Sequence changes in a nanobody against the ribonuclease P protein component of Nautiliaceae

The target was the protein component of ribonuclease P from Nautiliaceae, possibly one domain of it, and the starting binder was a nanobody of 116 residues. Numbering is sequential along each chain shown.

Target sequence: MSGLNKKEIKDVLKKGKRFYSDNFLLYYLPSDTLKVSPIVSKKISKKAVIRNKIKRRIRYIAYNLLSNGGFAIVAKKDISEYDFEKLYEEFKKLATKIN

Starting nanobody sequence: QVQLVESGGGLVRTGGSLRLSCAASGSTSHDLPFKWYRQAPGLQREWIATIPDRGEAKYASSVEGRFTGSRENEETVYLYLNNLEPEDTAVYYCEVFDFGSDQRYWGQGTQVTVSS

The two are predicted to dock like this:
């Protein structure tokens, strides 16, 4: 499993450290591997294809930029068509606060 | 399905160097980030490096300045271990996340033993 299981998601949302940026809200708990669960609500988009695209963008960025940990990563906006370079740089800055 | 093979481990004296390699097969994705971990006996697996698809490699503080990761191509990465110390003795694993299958894959590991 690449992401957090149901219990881990509940734990990280309840007890995890929180980090914020314009487009992302990260919840973090320690883990011996990197586990990433993107969260994209229907308030962001009613279309599943768009929510899945946002999730793929979050997974790609997170696995490239994060070290160990269990992360739930909430998309704060519909970033499906945003400039990818800007999102990547935003997340990179966010990631420096975690370590 | 992705398969990973680590190689390059061995016995080396304190202060010595090794080059580890990790080769992935069964994937053609250019967005395949590689991570290096190690595990000493009786300890939890420790993250030591990320070699991203794009951008600079990142390192755990315990190895920064001594270990260097590089990418040869989309499917092969290296980890250069320099100034090795007995505390670096461990099985070294690579890991990839395959976005196609949405799964994490691990190699079998390669043993590094550093003698005094």
């Amino acid at each position: 499993m690449s992401g957090l299981n149901k219990k881990e998601i509940k734990d990280v949302l309840k007890k995890g450290k929180r980090f914020y940026s314009d487009n992302f809200l990260l919840y973090y708990l320690p883990s011996d591997t990197l586990k990433v669960s993107p969260i994209v609500s229907k308030k962001i988009s009613k279309k599943a294809v768009i929510r899945n695209k946002i999730k793929r963008r979050i997974r790609y960025i997170a696995y490239n930029l994060l070290s160990n940990g269990g992360f739930a990563i909430v998309a704060k906006k519909d970033i499906s068509e945003y400039d990818f370079e800007k999102l990547y740089e935003e997340f990179k800055k966010l990631a420096t606060k975690i370590n | 399905q992705v398969q990973l093979v680590e190689s390059g481990g061995g016995l080396v004296r304190t202060g010595g160097s090794l080059r580890l390699s990790c080769a992935a097969s069964g994937s053609t994705s250019h967005d395949l980030p590689f991570k290096w971990y190690r595990q000493a006996p009786g300890l939890q697996r420790e993250w030591i490096a990320t070699i991203p698809d794009r951008g600079e490699a990142k390192y755990a503080s315990s190895v920064e300045g001594r270990f260097t990761g590089s990418r040869e191509n989309e499917e092969t990465v290296y980890l250069y271990l320099n100034n090795l110390e007995p505390e670096d003795t461990a099985v070294y694993y690579c890991e990839v996340f395959d976005f196609g299958s949405d799964q994490r894959y691990w190699g079998q590991g390669t043993q590094v033993t550093v003698s005094s």

Every structure and every verdict on binding below was computed; none was measured in an experiment. The ribonuclease P protein assists an RNA in trimming precursor tRNAs. The modelled site combined two helical stretches, one carrying Arg56, Arg59, Tyr60, Tyr63, Asn64 and Leu65 and the other Phe84, Glu85 and Tyr88, with loop residues Met1, Ser2, Asp32, Thr33, Leu34, Leu66, Ser67 and Asn68. It therefore offered aromatic rings, two arginines, an isolated acid and exposed backbone. In the starting model, binder Arg54 in CDR2 formed a salt bridge with target Glu85, and binder Asp102 in CDR3 formed one with target Arg59. Binder Lys35 in CDR1 reached the backbone of target Tyr63 and Leu66. Each step below was compared with the parent sequence, meaning the best design up to that point.

The first step was F97L, in CDR3. Phe97 had rested against target Ser2, Arg59 and Tyr63. With F97L, predicted binding improved over the parent sequence, and the mutation was carried forward. Leu97 kept Ser2 and Tyr63 but lost Arg59, while binder Asp102 exchanged its salt bridge with Arg59 for a hydrogen bond to Ser2. A smaller hydrophobic side chain evidently sufficed here, though the contacts do not show why it scored better.

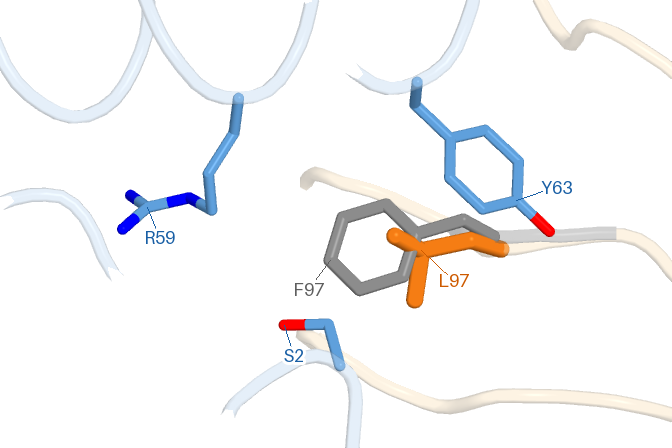
Close-up of F97L, with the old side chain in gray, the new one in orange and target residues Ser2, Arg59 and Tyr63 in blue. These views use one predicted model apiece and draw its polar contacts as dashes; some don't hold up in repeat predictions, and the text doesn't count them.

The second step was L97W + F99V, both in CDR3. Leu97 lay against target Ser2 and Tyr63, and Phe99 against Tyr60 and Tyr63. Introducing the pair was predicted to lower binding greatly, and the parent sequence was retained. The model did not settle on a reliable placement, so no new contacts can be read. The contacts cannot explain the loss, nor can it be assigned to either mutation.

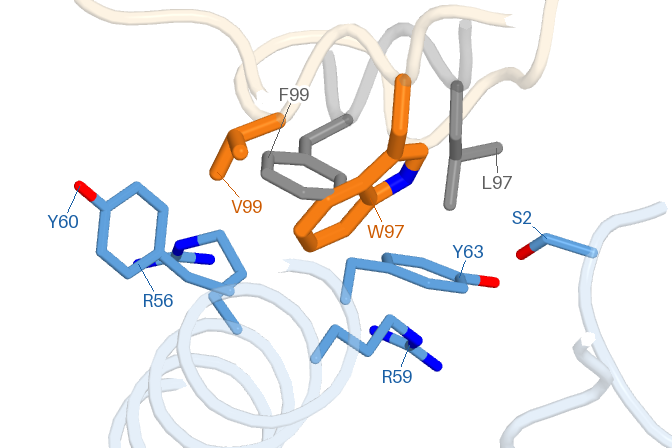
Close-up of L97W + F99V, with target residues Ser2, Arg56, Arg59, Tyr60 and Tyr63.

The third step was K58Y + E95Y, in CDR2 and CDR3. The Lys58 side chain hydrogen-bonded to the backbone of target Leu65, and Glu95 hydrogen-bonded to Tyr63. For this pair, predicted binding went down sharply, and neither mutation was kept. Again the binder could not be placed reliably. Two bulky rings may have fitted poorly where slimmer, charged chains had been, but the effects were not separated.

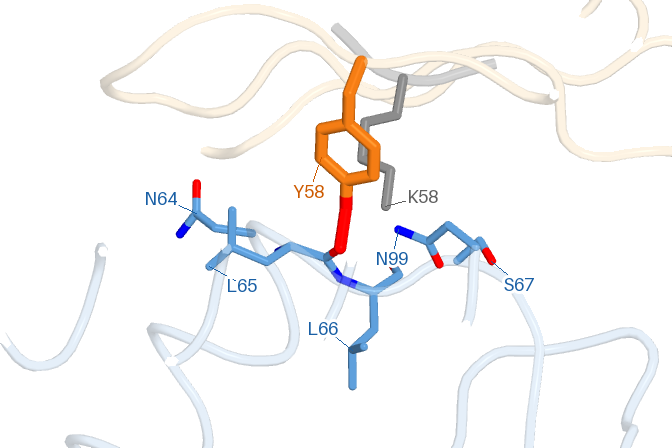
Close-up of K58Y, with target residues Asn64, Leu65, Leu66, Ser67 and Asn99.

The fourth step was P33R + T50D + P52D. Pro33 in CDR1 sat against target Tyr63 and Asn64, Thr50 in CDR2 made only slight contact with Tyr63, Asn64 and Leu66, and Pro52 in CDR2 lay against Asn64. With the three together, binding was predicted to deteriorate versus the parent sequence, which stayed in place. Arg33 moved onto Tyr60 and hydrogen-bonded to Asn64, Asp50 hydrogen-bonded to Ser67, and Asp52 stayed near Asn64. However, binder Lys35 lost its hydrogen bond to the backbone of Tyr63, and the backbone of binder Arg54 lost its bond to Tyr88. The new polar contacts probably did not repay those losses.

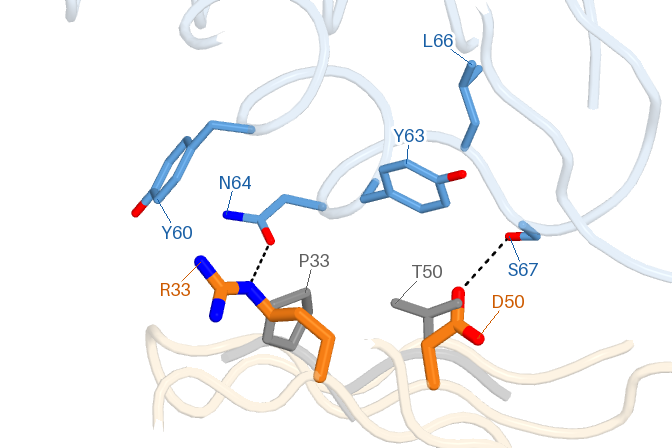
Close-up of P33R + T50D, with target residues Tyr60, Tyr63, Asn64, Leu66 and Ser67.

The fifth step was P33F + L97Y. Pro33 touched target Tyr63 and Asn64, and Leu97 touched Ser2 and Tyr63. Introducing both was predicted to lower binding, and the parent sequence remained unchanged. Phe33 added Tyr60 to the contacts of its predecessor, while Tyr97 kept those of Leu97. Binder Lys35, however, lost its contact with Tyr63 and its hydrogen bonds to the backbone of Tyr63 and Leu66. The larger ring at position 33 may have displaced this neighboring lysine, although the pair does not prove it.

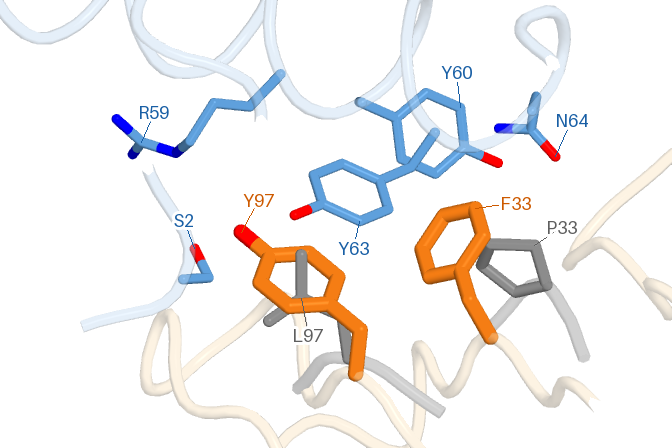
Close-up of P33F + L97Y, with target residues Ser2, Arg59, Tyr60, Tyr63 and Asn64.

The sixth step was R54L, a single mutation in CDR2. Arg54 formed a salt bridge with target Glu85, and its backbone hydrogen-bonded to Tyr88. Predicted binding went down by a large margin, and Arg54 was retained. No dependable pose was obtained. Leucine carries no charge and cannot pair with Glu85, which is the likeliest reason for the loss.

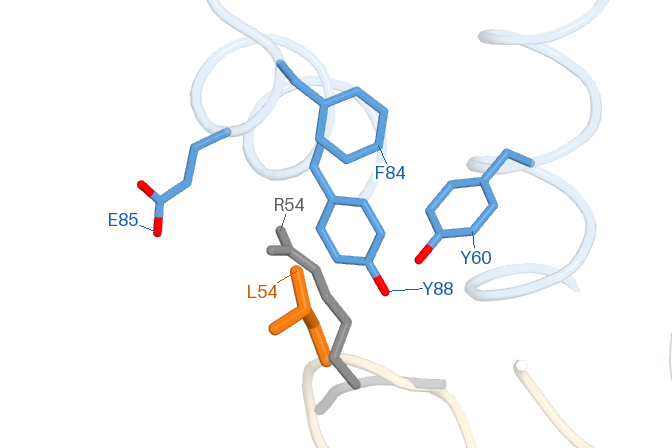
Close-up of R54L, with target residues Tyr60, Phe84, Glu85 and Tyr88.

The seventh step was L97Y + F99Y. Leu97 lay against target Ser2 and Tyr63, and Phe99 against Tyr60 and Tyr63. Predicted binding deteriorated versus the parent sequence, so both residues stayed as they were. Tyr97 added Arg59 to its contacts, Tyr99 kept only Tyr60, and binder Asp102 regained its salt bridge with Arg59. These contacts do not explain the poorer result.

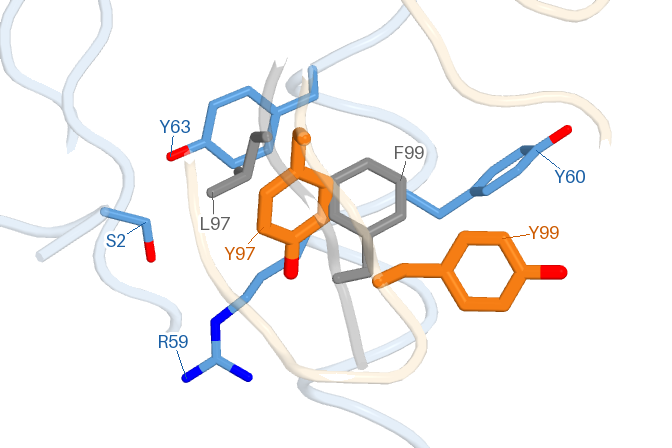
Close-up of L97Y + F99Y, with target residues Ser2, Arg59, Tyr60 and Tyr63.

The eighth step was R104P, in CDR3. The Arg104 side chain hydrogen-bonded to the backbone of target Met1 and Leu34. Introducing R104P was predicted to raise binding, and it joined the parent sequence. Pro104 rested against Met1, and the whole pose shifted: binder Pro33 reached Tyr60 and the backbone of binder Trp47 bonded to that of Asp32, while Leu97 left Ser2. Removing a positive charge from a site that contains Arg56 and Arg59 may have helped.

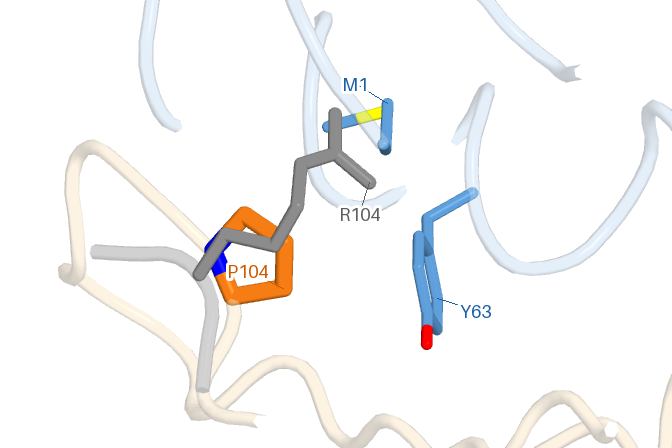
Close-up of R104P, with the old binder laid onto the new pose and target residues Met1 and Tyr63 drawn.

The ninth step was D98P + F99S, in CDR3. Asp98 made only slight contact with target Tyr60, whereas Phe99 lay against Tyr60 and Phe84. For this pair, binding was predicted to go up, and both mutations were carried forward. Pro98 remained marginal, Ser99 kept Tyr60 but gave up Phe84, and the backbone of binder Lys35 gained a hydrogen bond to Tyr63. The contacts leave the improvement largely unexplained, and the two effects were not separated.

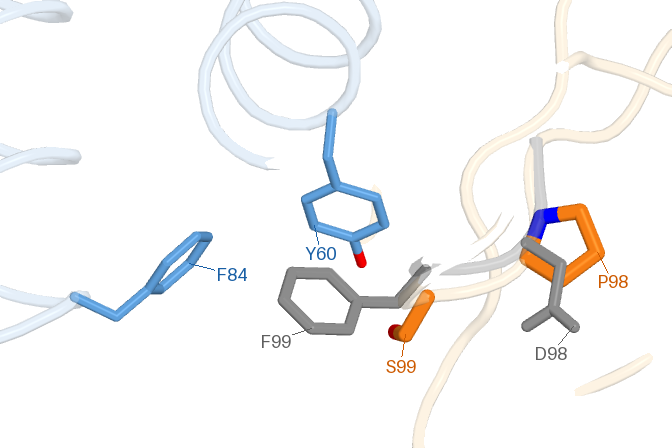
Close-up of D98P + F99S, with target residues Tyr60 and Phe84.

The tenth step was E95Q, a single mutation. The Glu95 side chain hydrogen-bonded to the backbone of target Met1 and to Tyr63, its backbone also bonded to Tyr63, and it lay against both residues. Binding was predicted to deteriorate versus the parent sequence, and Glu95 was kept. Gln95 preserved the Tyr63 contacts but lost Met1, and the backbone bond between binder Trp47 and Asp32 also disappeared. The lost hold on Met1 is a plausible cause.

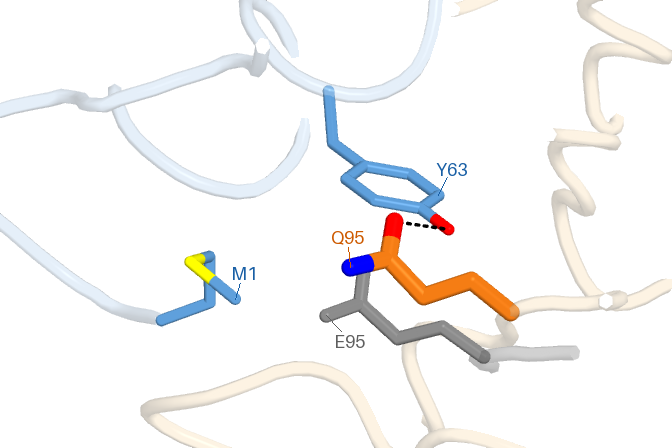
Close-up of E95Q, with target residues Met1 and Tyr63.

The eleventh step was K35G + K58R. Lys35 lay against target Leu34 and Tyr63, its side chain hydrogen-bonded to the backbone of Tyr63 and Leu66, and its own backbone bonded to Tyr63. Lys58 made only slight contact with Ser67. Introducing the pair was predicted to lower binding greatly, and neither mutation was retained. No trustworthy pose emerged. Glycine has no side chain to make the bonds of Lys35, which may account for much of the loss, but K58R was not tested apart.

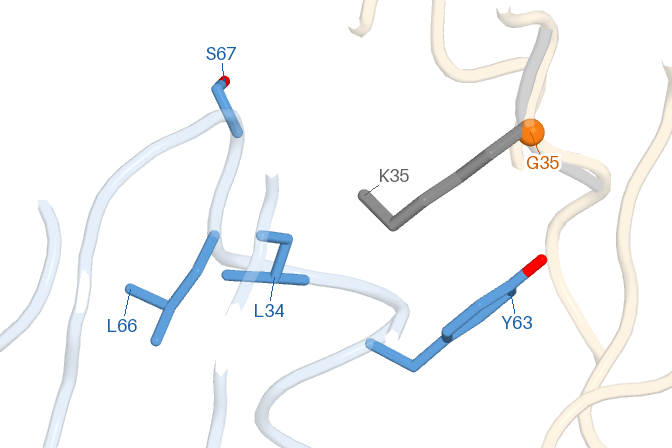
Close-up of K35G, with the variant laid onto the earlier design's pose and target residues Leu34, Tyr63, Leu66 and Ser67 drawn.

The twelfth step was D31P + V96T, in CDR1 and CDR3. Asp31 made slight contact with target Tyr60, and Val96 with Tyr63. Predicted binding went up, and both mutations entered the parent sequence. Pro31 stayed marginal, while the backbone of Thr96 hydrogen-bonded to Tyr63. Elsewhere, the backbone of Lys35 lost its own bond to Tyr63, Tyr37 left Thr33, and Asp53 left Asn64. With gains and losses so mixed, the contacts do not account for the improvement.

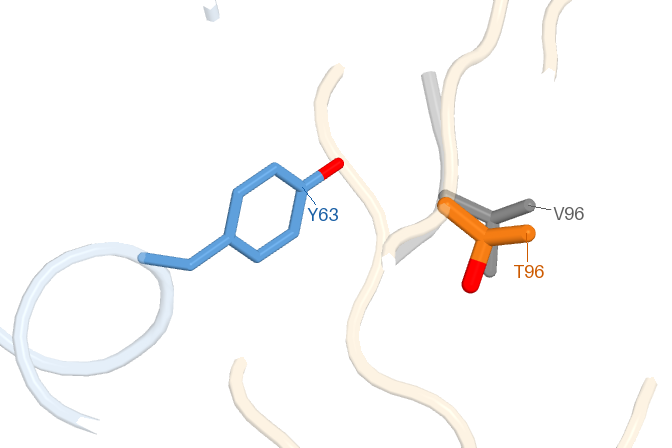
Close-up of V96T, with target residue Tyr63.

The thirteenth step was S101G, in CDR3. Ser101 made only slight contact with target Arg56. Binding was predicted to hold steady versus the parent sequence, and the mutation was not adopted. Gly101 made the same slight contact, so there was probably little to lose.

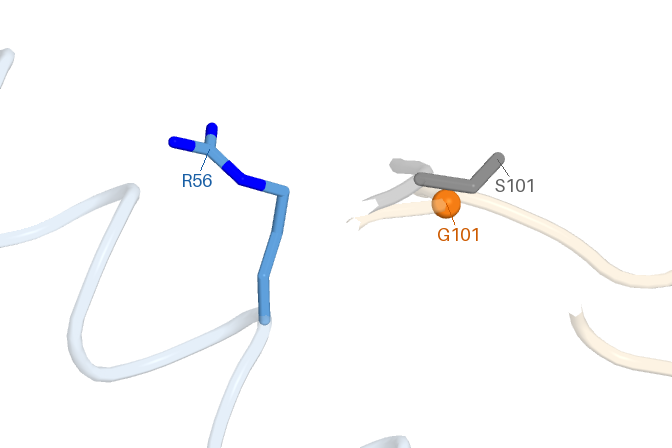
Close-up of S101G, with target residue Arg56.

The fourteenth step was K58H + P104W. The Lys58 side chain hydrogen-bonded to the backbone of target Leu65, and Pro104 lightly touched Met1. Introducing both was predicted to lower binding, and the parent sequence stood. His58 lay against Leu65 and Ser67 and bonded to the backbone of Leu66, while Trp104 covered Met1, Arg59 and Tyr63. Contact increased although the prediction worsened, and the contacts offer no explanation.

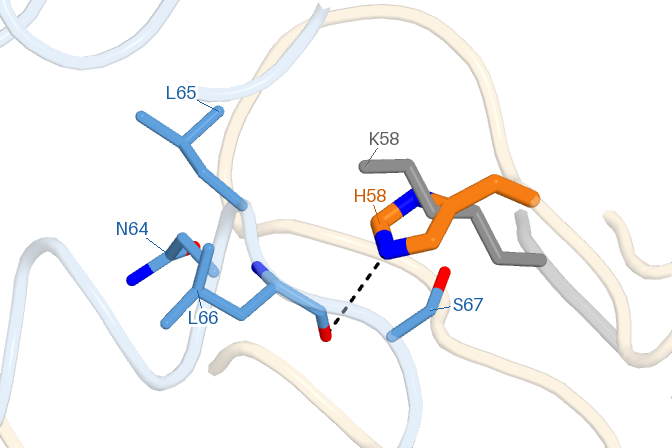
Close-up of K58H, with target residues Asn64, Leu65, Leu66 and Ser67.

The fifteenth step was E95Q + L97F + P98D, which restored the starting residues at positions 97 and 98. Glu95 bonded to the backbone of target Met1 and to Tyr63, Leu97 lay against Arg59 and Tyr63, and Pro98 made slight contact with Tyr60. For this combination, predicted binding went up, and all three mutations were carried forward. Gln95 kept Tyr63 but lost Met1, Phe97 covered Met1, Arg59, Tyr60 and Tyr63, and Asp98 made no lasting contact. The broader aromatic surface of Phe97 may have compensated for the bond lost at position 95, though the three were not tested separately in this background.

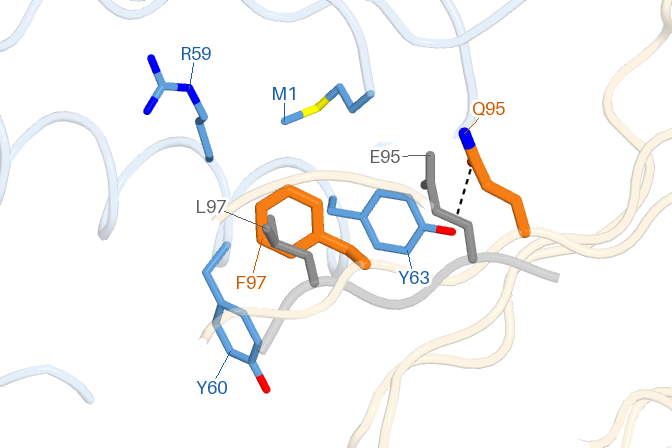
Close-up of E95Q + L97F, with target residues Met1, Arg59, Tyr60 and Tyr63.

The sixteenth step was F34S, in CDR1. Phe34 made only slight contact with target Tyr63. Binding was predicted to deteriorate versus the parent sequence, and Phe34 was retained. Ser34 made no lasting contact, and binder Asp53 no longer lay against Tyr60. Since Phe34 touched the target so little, its hydrophobic bulk may matter more for supporting the loop.

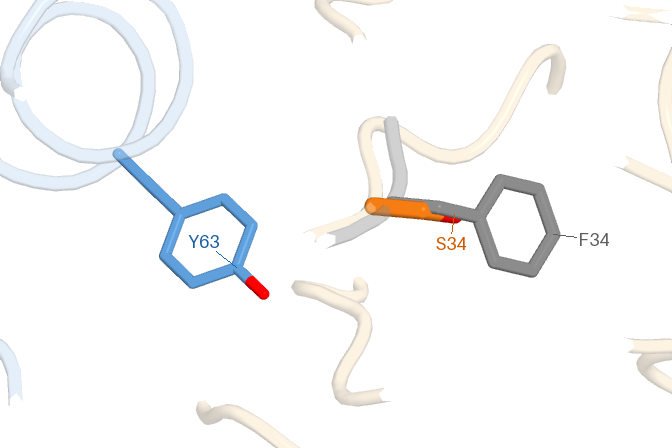
Close-up of F34S, with target residue Tyr63.

The seventeenth step was P33G + Q95E. Pro33 lay against target Tyr63 and Asn64, and Gln95 bonded to Tyr63 through both backbone and side chain. Introducing the pair was predicted to lower binding greatly, and the parent sequence was kept. Gly33 made only slight contact with Tyr63 and Asn64. Glu95 recovered its bond to the backbone of Met1 but lost the side-chain bond to Tyr63, and binder Tyr37 lost its bonds to Asn68 and the backbone of Leu34. Glycine's flexibility and missing side chain may have contributed, but the pair leaves this open.

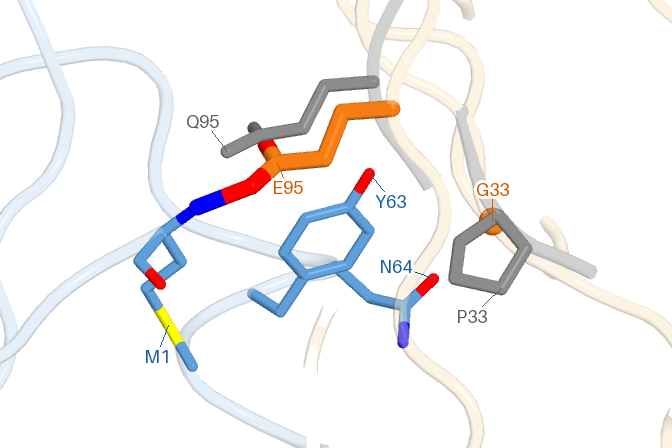
Close-up of P33G + Q95E, with target residues Met1, Tyr63 and Asn64.

The best design overall was therefore the one reached at the fifteenth step. It was predicted to bind far better than the start, from which it differed by D31P, E95Q, V96T, F99S and R104P.

Final nanobody sequence: QVQLVESGGGLVRTGGSLRLSCAASGSTSHPLPFKWYRQAPGLQREWIATIPDRGEAKYASSVEGRFTGSRENEETVYLYLNNLEPEDTAVYYCQTFDSGSDQPYWGQGTQVTVSS

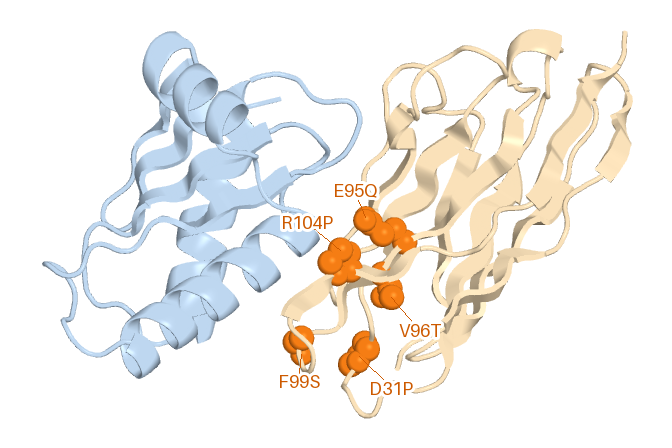
The whole final complex, with the target in pale blue, the binder in pale orange and the side chains that differ from the start as orange spheres.

Taken together, the predictions favor a binder that meets the charges of this site and reaches its exposed backbone. The clearest requirement was a positive side chain at binder position 54 to pair with target Glu85, since R54L alone was heavily penalized. Asp102, never varied, met Arg56 and Arg59 in the final model. A long, hydrogen-bonding lysine at position 35 served the backbone of Tyr63, Leu66 and Ser67, and its replacement by glycine was strongly disfavored, albeit together with K58R. Lys58 also appears worth keeping, because tyrosine, arginine and histidine there all occurred in weaker combinations.

Position 33 favored compact proline against Tyr63 and Asn64; arginine, phenylalanine and glycine each appeared only in poorer combinations. Position 34 favored phenylalanine over serine. Position 97 favored a purely hydrophobic side chain, leucine or phenylalanine depending on the background, while tyrosine and tryptophan appeared only in weaker pairs. Position 95 needed a hydrogen-bonding partner for Tyr63, but the choice between glutamate and glutamine depended on its surroundings. Small serine at 99 and proline at 104 accompanied gains, the latter on its own, whereas position 101 tolerated glycine. What the predictions advise against is losing the charge at 54, stripping the side chain from 35, or adding bulk at 33 or 104 merely to gain contact, with the reservation that the evidence against bulk comes from combined mutations.